# Mutating a minibinder against a bacterial acyl-CoA thioester hydrolase

The binder covers an exposed strand of a bacterial acyl-CoA thioester hydrolase and the helical surface beside it, where aromatic and aliphatic side chains mix with polar ones. The starting design, a 77-residue minibinder, pairs its fourth strand with the target's strand and lays its helix alongside.

Target sequence: MGEKYKFYTPVRVRYADTDAQGHVFFSNYLIYFDQGLTDYLKAVDYSYDKLLQDGIDFFYVDAQCSYKGSARFDEVLNVHTRLTHIGNTSFTFQFAIYKAETDEFIASGRITAVAVSVETRRPVPVPEGLRRAVEVYEGEPLPA

Starting binder: MELTIRLELKGPDSVTLHAERGGQEFEVTFTRRNENGRPEYELSIRLKDPDDPSSASWLRLEVLREASAAAEEVMDR

Predicted structure:
């Protein structure tokens, strides 16, 4: 799956991320996904700030994470992210996490978000500018 | 708004949390499988009605993490 990702965020595991056995809590990988997608939107030049300027926020409606390895304090994880689908009001990110030093695959996942109006808090269409920005960045059309 | 949780234990390797916040119901499932002597885990979180407009702000990161951590703690590790 690494060949499908042009973008990653390095994240250092902090002590607060780990449980008593020294492993990152599985739930804390969601924090890494959130950082990854935030950085991805900036990288495609349609940042969260740009969405807010357009009167649009988003909220997560579905998340899934599959864990095949584990990370420990002070390791660096490469959090690969791409936006893979845009529906009418929803958009879906996919993720893959590798240890930076060993390239060991740790986890994969996805998050689906819904675009909403800041004013009304009702779902709105995903901005066409986001689709275009992602297609330019990835160099290929997004599936419908 | 307060997070309400109801646990459903599906067995020693699977737990489901039924959770509600702000009128939104969602489900967290945490499972473990043994694959060739190694444990593998899956976390799944899903809203009951993702298109309900009354539901803005419901799957905030803190809520997802808290519910997932509760599921993780129920699982014997």
């Amino acid at each position: 799956m690494g060949e499908k990702y042009k973008f990653y965020t390095p994240v250092r595991v902090r002590y607060a991320d780990t449980d008593a056995q020294g492993h990152v809590f599985f739930s804390n990988y969601l924090i890494y996904f959130d950082q990854g997608l935030t950085d991805y939107l900036k990288a495609v030049d349609y940042s969260y700030d740009k969405l807010l300027q357009d009167g649009i926020d988003f909220f997560y409606v579905d998340a899934q994470c599959s864990y095949k390895g584990s990370a420990r304090f002070d390791e660096v994880l490469n959090v690969h992210t791409r936006l893979t689908h845009i529906g009418n009001t929803s958009f879906t990110f996919q993720f893959a996490i590798y240890k930076a030093e060993t390239d060991e695959f740790i986890a994969s996942g996805r998050i689906t978000a819904v675009a909403v109006s800041v004013e009304t808090r009702r779902p709105v269409p995903v901005p066409e500018g986001l689709r275009r920005a992602v297609e330019v960045y990835e160099g290929e059309p997004l599936p419908a | 708004m307060e997070l309400t949780i109801r646990l459903e234990l599906k067995g020693p390797d699977s737990v489901t949390l039924h959770a509600e916040r702000g009128g939104q119901e969602f489900e967290v499932t945490f499972t473990r499988r043994n694959e060739n002597g190694r444990p593998e885990y899956e976390l799944s979180i899903r809203l009951k009605d993702p298109d309900d407009p009354s539901s803005a702000s419901w799957l905030r990161l803190e809520v997802l993490r808290e519910a997932s951590a509760a599921a993780e703690e129920v699982m014997d590790r």

All structures here are modeled, so every effect on binding is a prediction, not a measurement.

## Leu64His

Is Leu64His a good idea or a bad idea for binding?

Result: A bad idea; predicted binding drops. Leu64, on the binder's helix, grazes the target's Leu30 and Tyr60, while the histidine variant has no reliable pose. A polar ring may suit these greasy neighbors poorly.

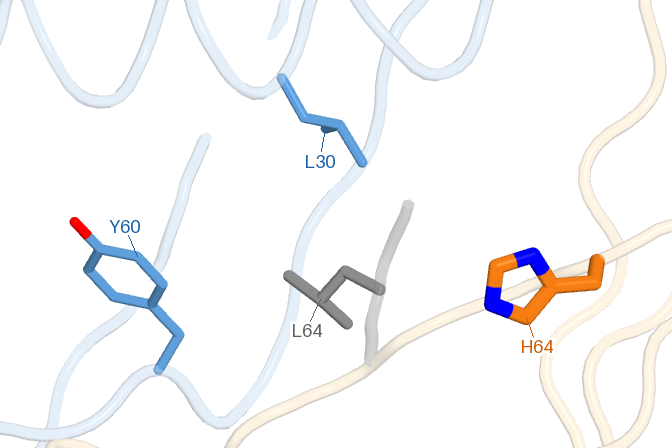
Leu64His overlaid on the earlier pose near target Leu30 and Tyr60, with the old side chain gray, the new one orange and target residues blue. Each close-up shows one of several predicted models, with close polar atoms joined by dashes; the text counts only contacts that most of the models share.

## Leu59Arg

Can the Leu59Arg variant out-bind the best design so far?

Result: No, it is predicted to tie. This helix leucine only brushes the target's Tyr60 and Val61, and arginine makes no lasting contact, so little seems at stake here.

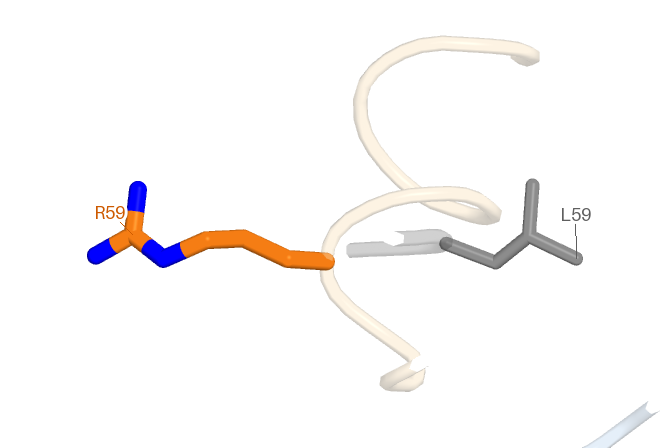
Leu59Arg with the old binder overlaid on the new pose, and no target residue close enough to draw.

## Ile45Ala and Leu59Tyr

Should I expect Ile45Ala with Leu59Tyr to leave binding intact, or change it?

Result: Expect it to stay about intact. On the binder's strand, alanine loses isoleucine's packing against target Ala63 but keeps the backbone hydrogen bond, which may matter more. Tyrosine on the helix merely skims target Phe59.

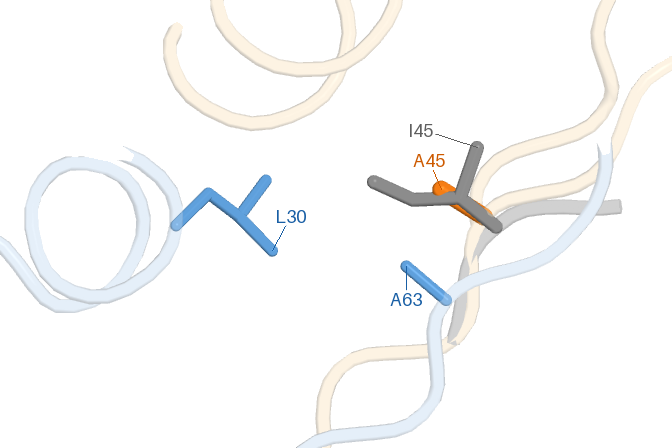
Ile45Ala beside target Leu30 and Ala63.

## Glu40Ser and Ala69Leu

Glu40Ser plus Ala69Leu: good idea or bad?

Result: Neither, really; predicted binding holds steady. Serine gives up the binder strand's salt bridge to target Lys68, but binder Glu35 forms one instead. Leucine on the helix reaches target Phe25, where alanine only grazed Ser27. Gains and losses may cancel.

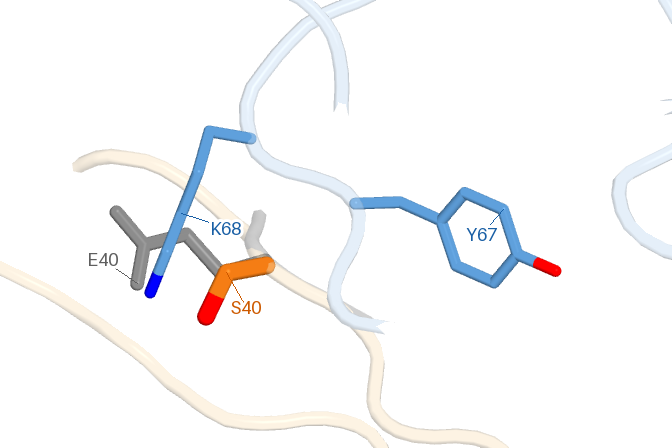
Glu40Ser beside target Tyr67 and Lys68.

## Leu47Tyr and Arg77Gln

Can a variant with Leu47Tyr and Arg77Gln beat the best design so far?

Result: No, it falls short in the prediction, with no dependable pose. Binder strand residue Leu47 packs against target Val61 and shares a backbone hydrogen bond with it, while terminal Arg77 has no stable contact. Suspicion falls on the tyrosine, though this pair cannot separate the effects.

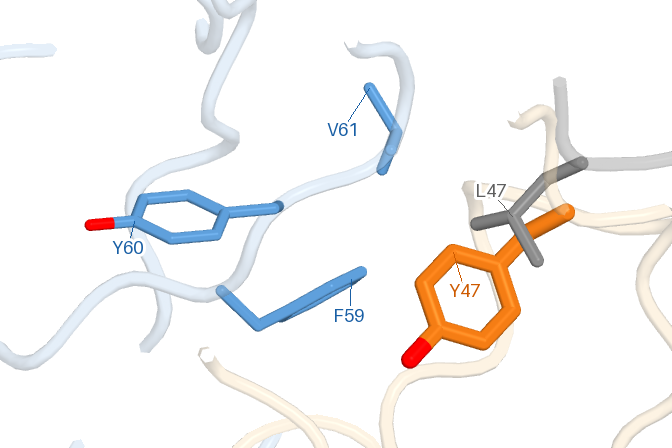
Leu47Tyr beside target Phe59, Tyr60 and Val61.

## Glu40Asp

Should I expect Glu40Asp to preserve binding, or change it?

Result: Expect a change for the worse. Glutamate pairs with target Lys68, while the shorter aspartate yields no trustworthy pose. Reduced reach is an incomplete explanation, since serine was tolerated here alongside Ala69Leu.

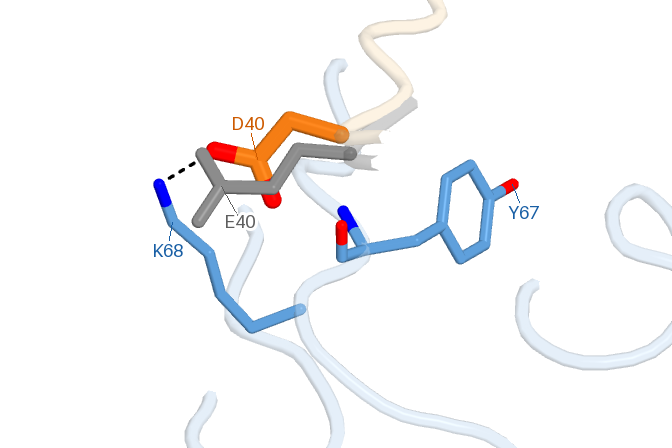
Glu40Asp beside target Tyr67 and Lys68.

## Ser57Asn and Arg60Phe

Are Ser57Asn and Arg60Phe a good idea together?

Result: A good idea; predicted affinity rises, and both helix mutations are carried forward. Serine rested against target Phe59, whereas asparagine also hydrogen-bonds to the backbone of target Phe58 and Tyr60. Arginine had no persistent contact, whereas phenylalanine lies across the target's strand from Tyr60 to Ala63. An amide suits exposed backbone and a ring can bury surface, but neither mutation can be credited alone.

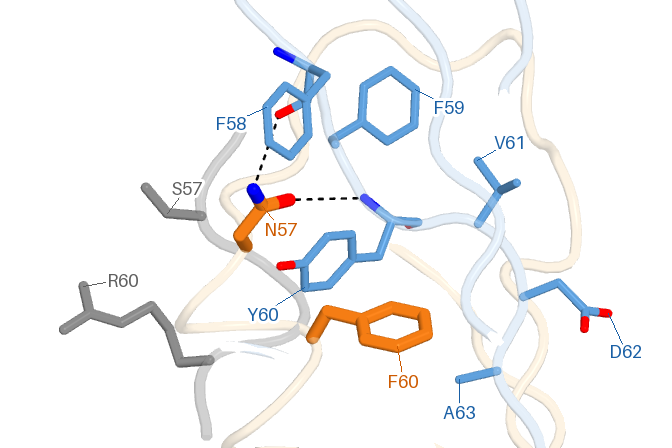
Ser57Asn and Arg60Phe along target Phe58 through Ala63, with the old binder overlaid on the new pose.

## Arg46Trp

Can the Arg46Trp variant out-bind the best design so far?

Result: No, it is predicted to fall short, and its pose is uncertain. Arg46, on the binder's strand, lightly touches the target's Val61 and Asp62. A bulky, uncharged ring may be less welcome near that acid.

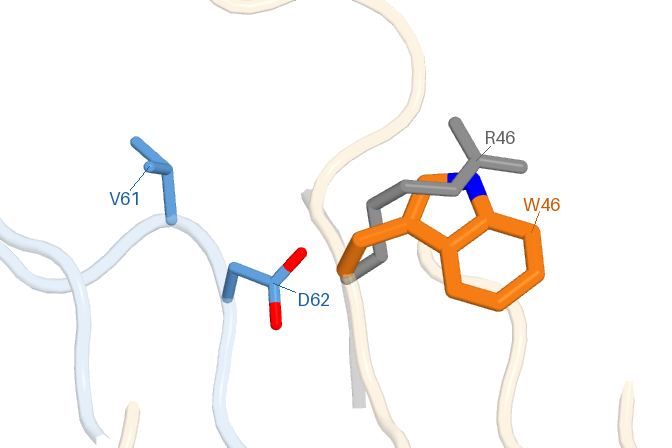
Arg46Trp beside target Val61 and Asp62.

## Leu43Asp

Should I expect Leu43Asp to leave binding intact, or change it?

Result: Expect a large change for the better, and the mutation is kept. Leucine on the binder's strand packed against target Ser27 and Tyr67. Aspartate keeps the backbone bond to target Cys65, touches Phe26 and Tyr67, and adds a hydrogen bond to Tyr67. That polar partnership plausibly drives the gain, although neighboring contacts shift too.

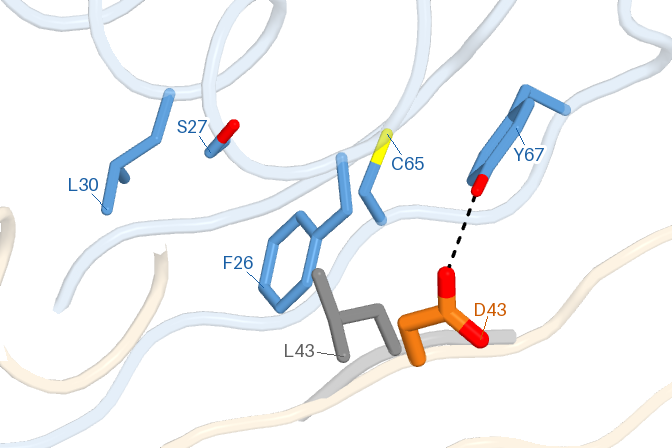
Leu43Asp among target Phe26, Ser27, Leu30, Cys65 and Tyr67.

## Ser55Leu

Is Ser55Leu a good idea or a bad idea?

Result: A good idea; modeled affinity rises, so it joins the best design so far. Both serine and leucine in this binder loop only graze target Phe59, so direct contact does not explain the gain. Elsewhere, binder Phe30 and Tyr41 settle against target Phe26 as Asp43 and Ile45 leave it.

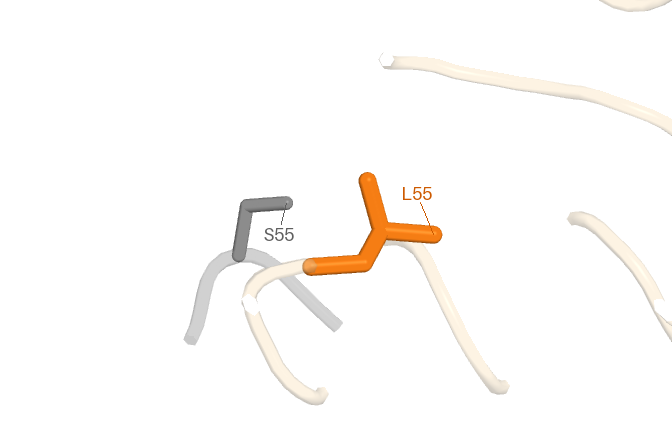
Ser55Leu, with no target residue close enough to draw.

## Ser68Val

Can the Ser68Val variant bind better than the best design so far?

Result: No, it is predicted to fall far short, with no reliable pose. This serine on the binder's helix sits against target Phe26. Branched valine may crowd the spot, and it is also a poor helix former.

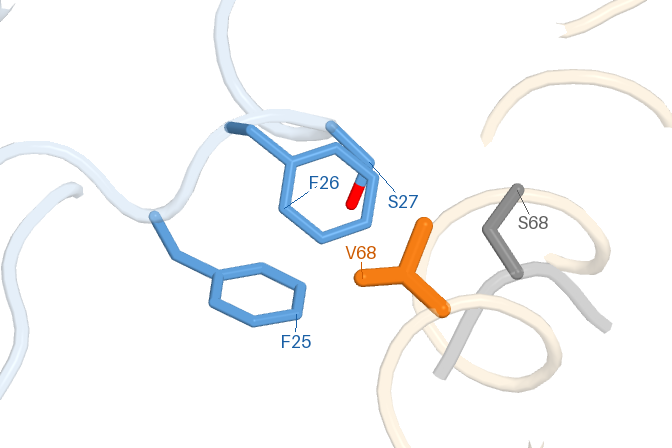
Ser68Val overlaid on the earlier pose near target Phe25, Phe26 and Ser27.

## Pro50Leu

Should I expect Pro50Leu to preserve binding, or change it?

Result: Expect it to become much worse. Proline in this binder loop rests on target Val61, while the leucine variant cannot be placed with confidence. Proline's rigidity may hold the loop in shape.

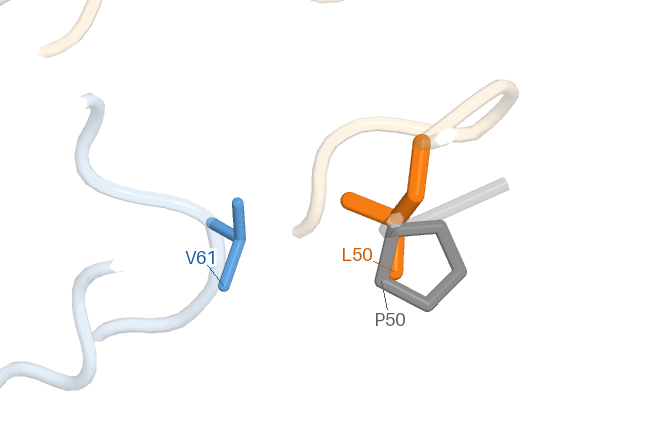
Pro50Leu beside target Val61.

## Leu64His on the updated design

Is Leu64His a good idea or a bad idea in this setting?

Result: A bad idea; predicted binding drops sharply. Binder Leu64 now packs against target Leu30. Histidine touches both Leu30 and Ser27, but added contact need not be favorable: as before, a polar ring seems ill suited to a hydrophobic spot.

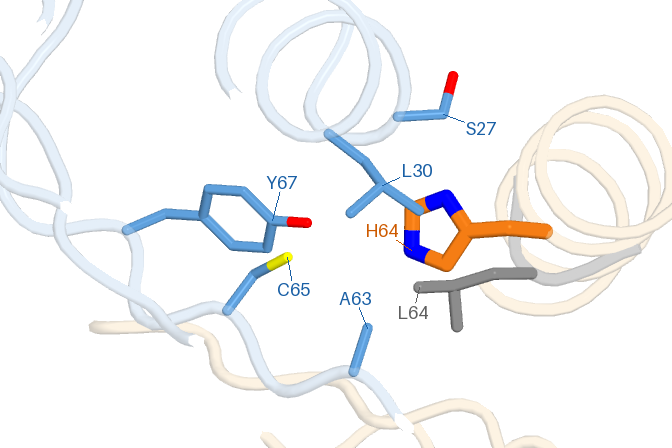
Leu64His among target Ser27, Leu30, Ala63, Cys65 and Tyr67.

## Glu42Thr

Can the Glu42Thr variant out-bind the best design so far?

Result: No, its predicted binding is far weaker. Glutamate on the binder's strand lies against target Ser66; threonine hydrogen-bonds to Ser66 and touches Gln64. Those contacts do not explain the drop, though binder Leu61 also loses its hold on target Asp34 and Tyr60.

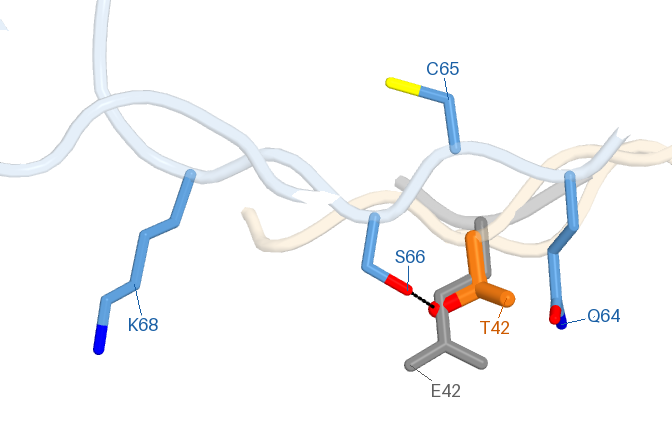
Glu42Thr beside target Gln64, Cys65, Ser66 and Lys68.

## Leu47Tyr

Should I expect Leu47Tyr alone to leave binding intact, or change it?

Result: Expect a large change for the worse, again without a dependable pose. Tyrosine by itself is enough to cause a loss, perhaps because its ring cannot fit where leucine packs and pairs with target Val61.

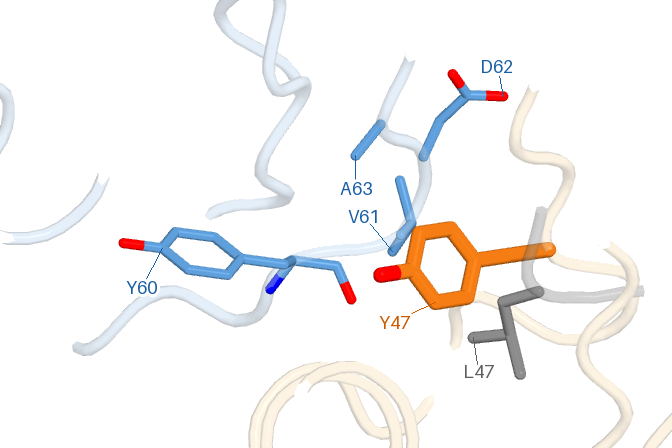
Leu47Tyr overlaid on the earlier pose near target Tyr60, Val61, Asp62 and Ala63.

## Leu61Phe

Leu61Phe: good idea or bad idea for binding?

Result: A bad idea; computed affinity falls steeply. Leucine on the binder's helix contacts target Asp34 and Tyr60. Phenylalanine adds Leu30 and Ile31, but binder Arg65 loses target Ser27. The larger ring may push the helix out of its preferred position.

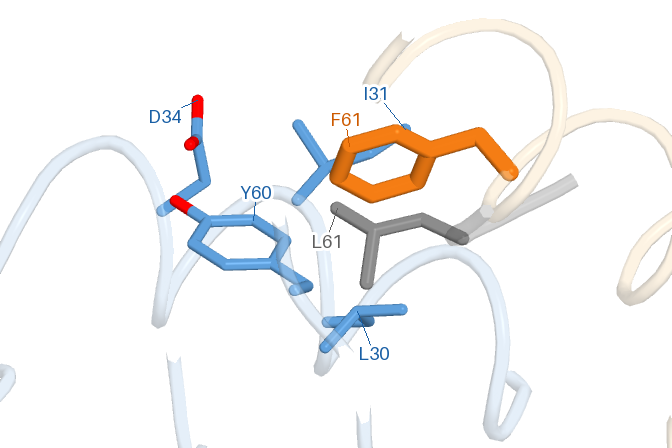
Leu61Phe among target Leu30, Ile31, Asp34 and Tyr60.

## What this target wants from a binder

The best design overall carries Leu43Asp, Ser55Leu, Ser57Asn and Arg60Phe. It has a confidently modeled interface and is predicted to bind far better than the starting design.

Final binder: MELTIRLELKGPDSVTLHAERGGQEFEVTFTRRNENGRPEYEDSIRLKDPDDPSLANWLFLEVLREASAAAEEVMDR

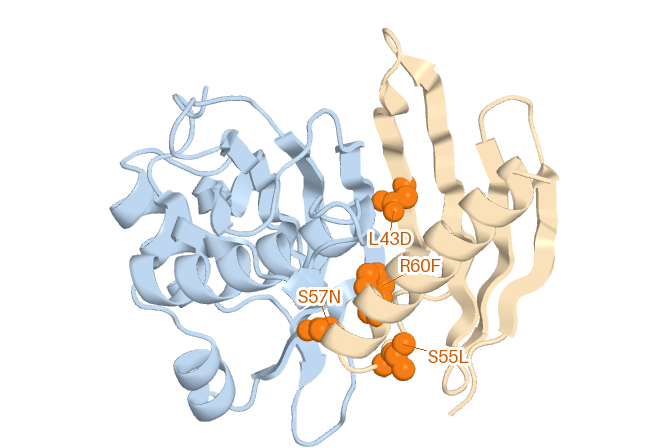
The final complex, with the target pale blue, the binder pale orange and the mutated side chains as orange spheres.

The predictions favor a paired strand, with binder residues 41, 43, 45 and 47 bonding to the backbone of target Tyr67, Cys65, Ala63 and Val61. Along the binder's strand, they favor aspartate at 43 to hydrogen-bond with target Tyr67, glutamate at 40 and 42, arginine at 46 and leucine at 47. Binder Phe30 and Tyr41 cover target Phe26.

On the binder's helix, they favor Asn57 and Phe60 together against the target's strand, leucines at 61 and 64, and a small serine at 68. In the preceding loop they favor Pro50 and, for unclear reasons, Leu55. Binder position 59 appears tolerant.

The predictions argue against rings at binder positions 46, 47, 61 and 64, shorter replacements such as Asp40 and Thr42, valine at 68, and leucine in place of Pro50. Extra contacts alone do not assure better predicted binding on this surface.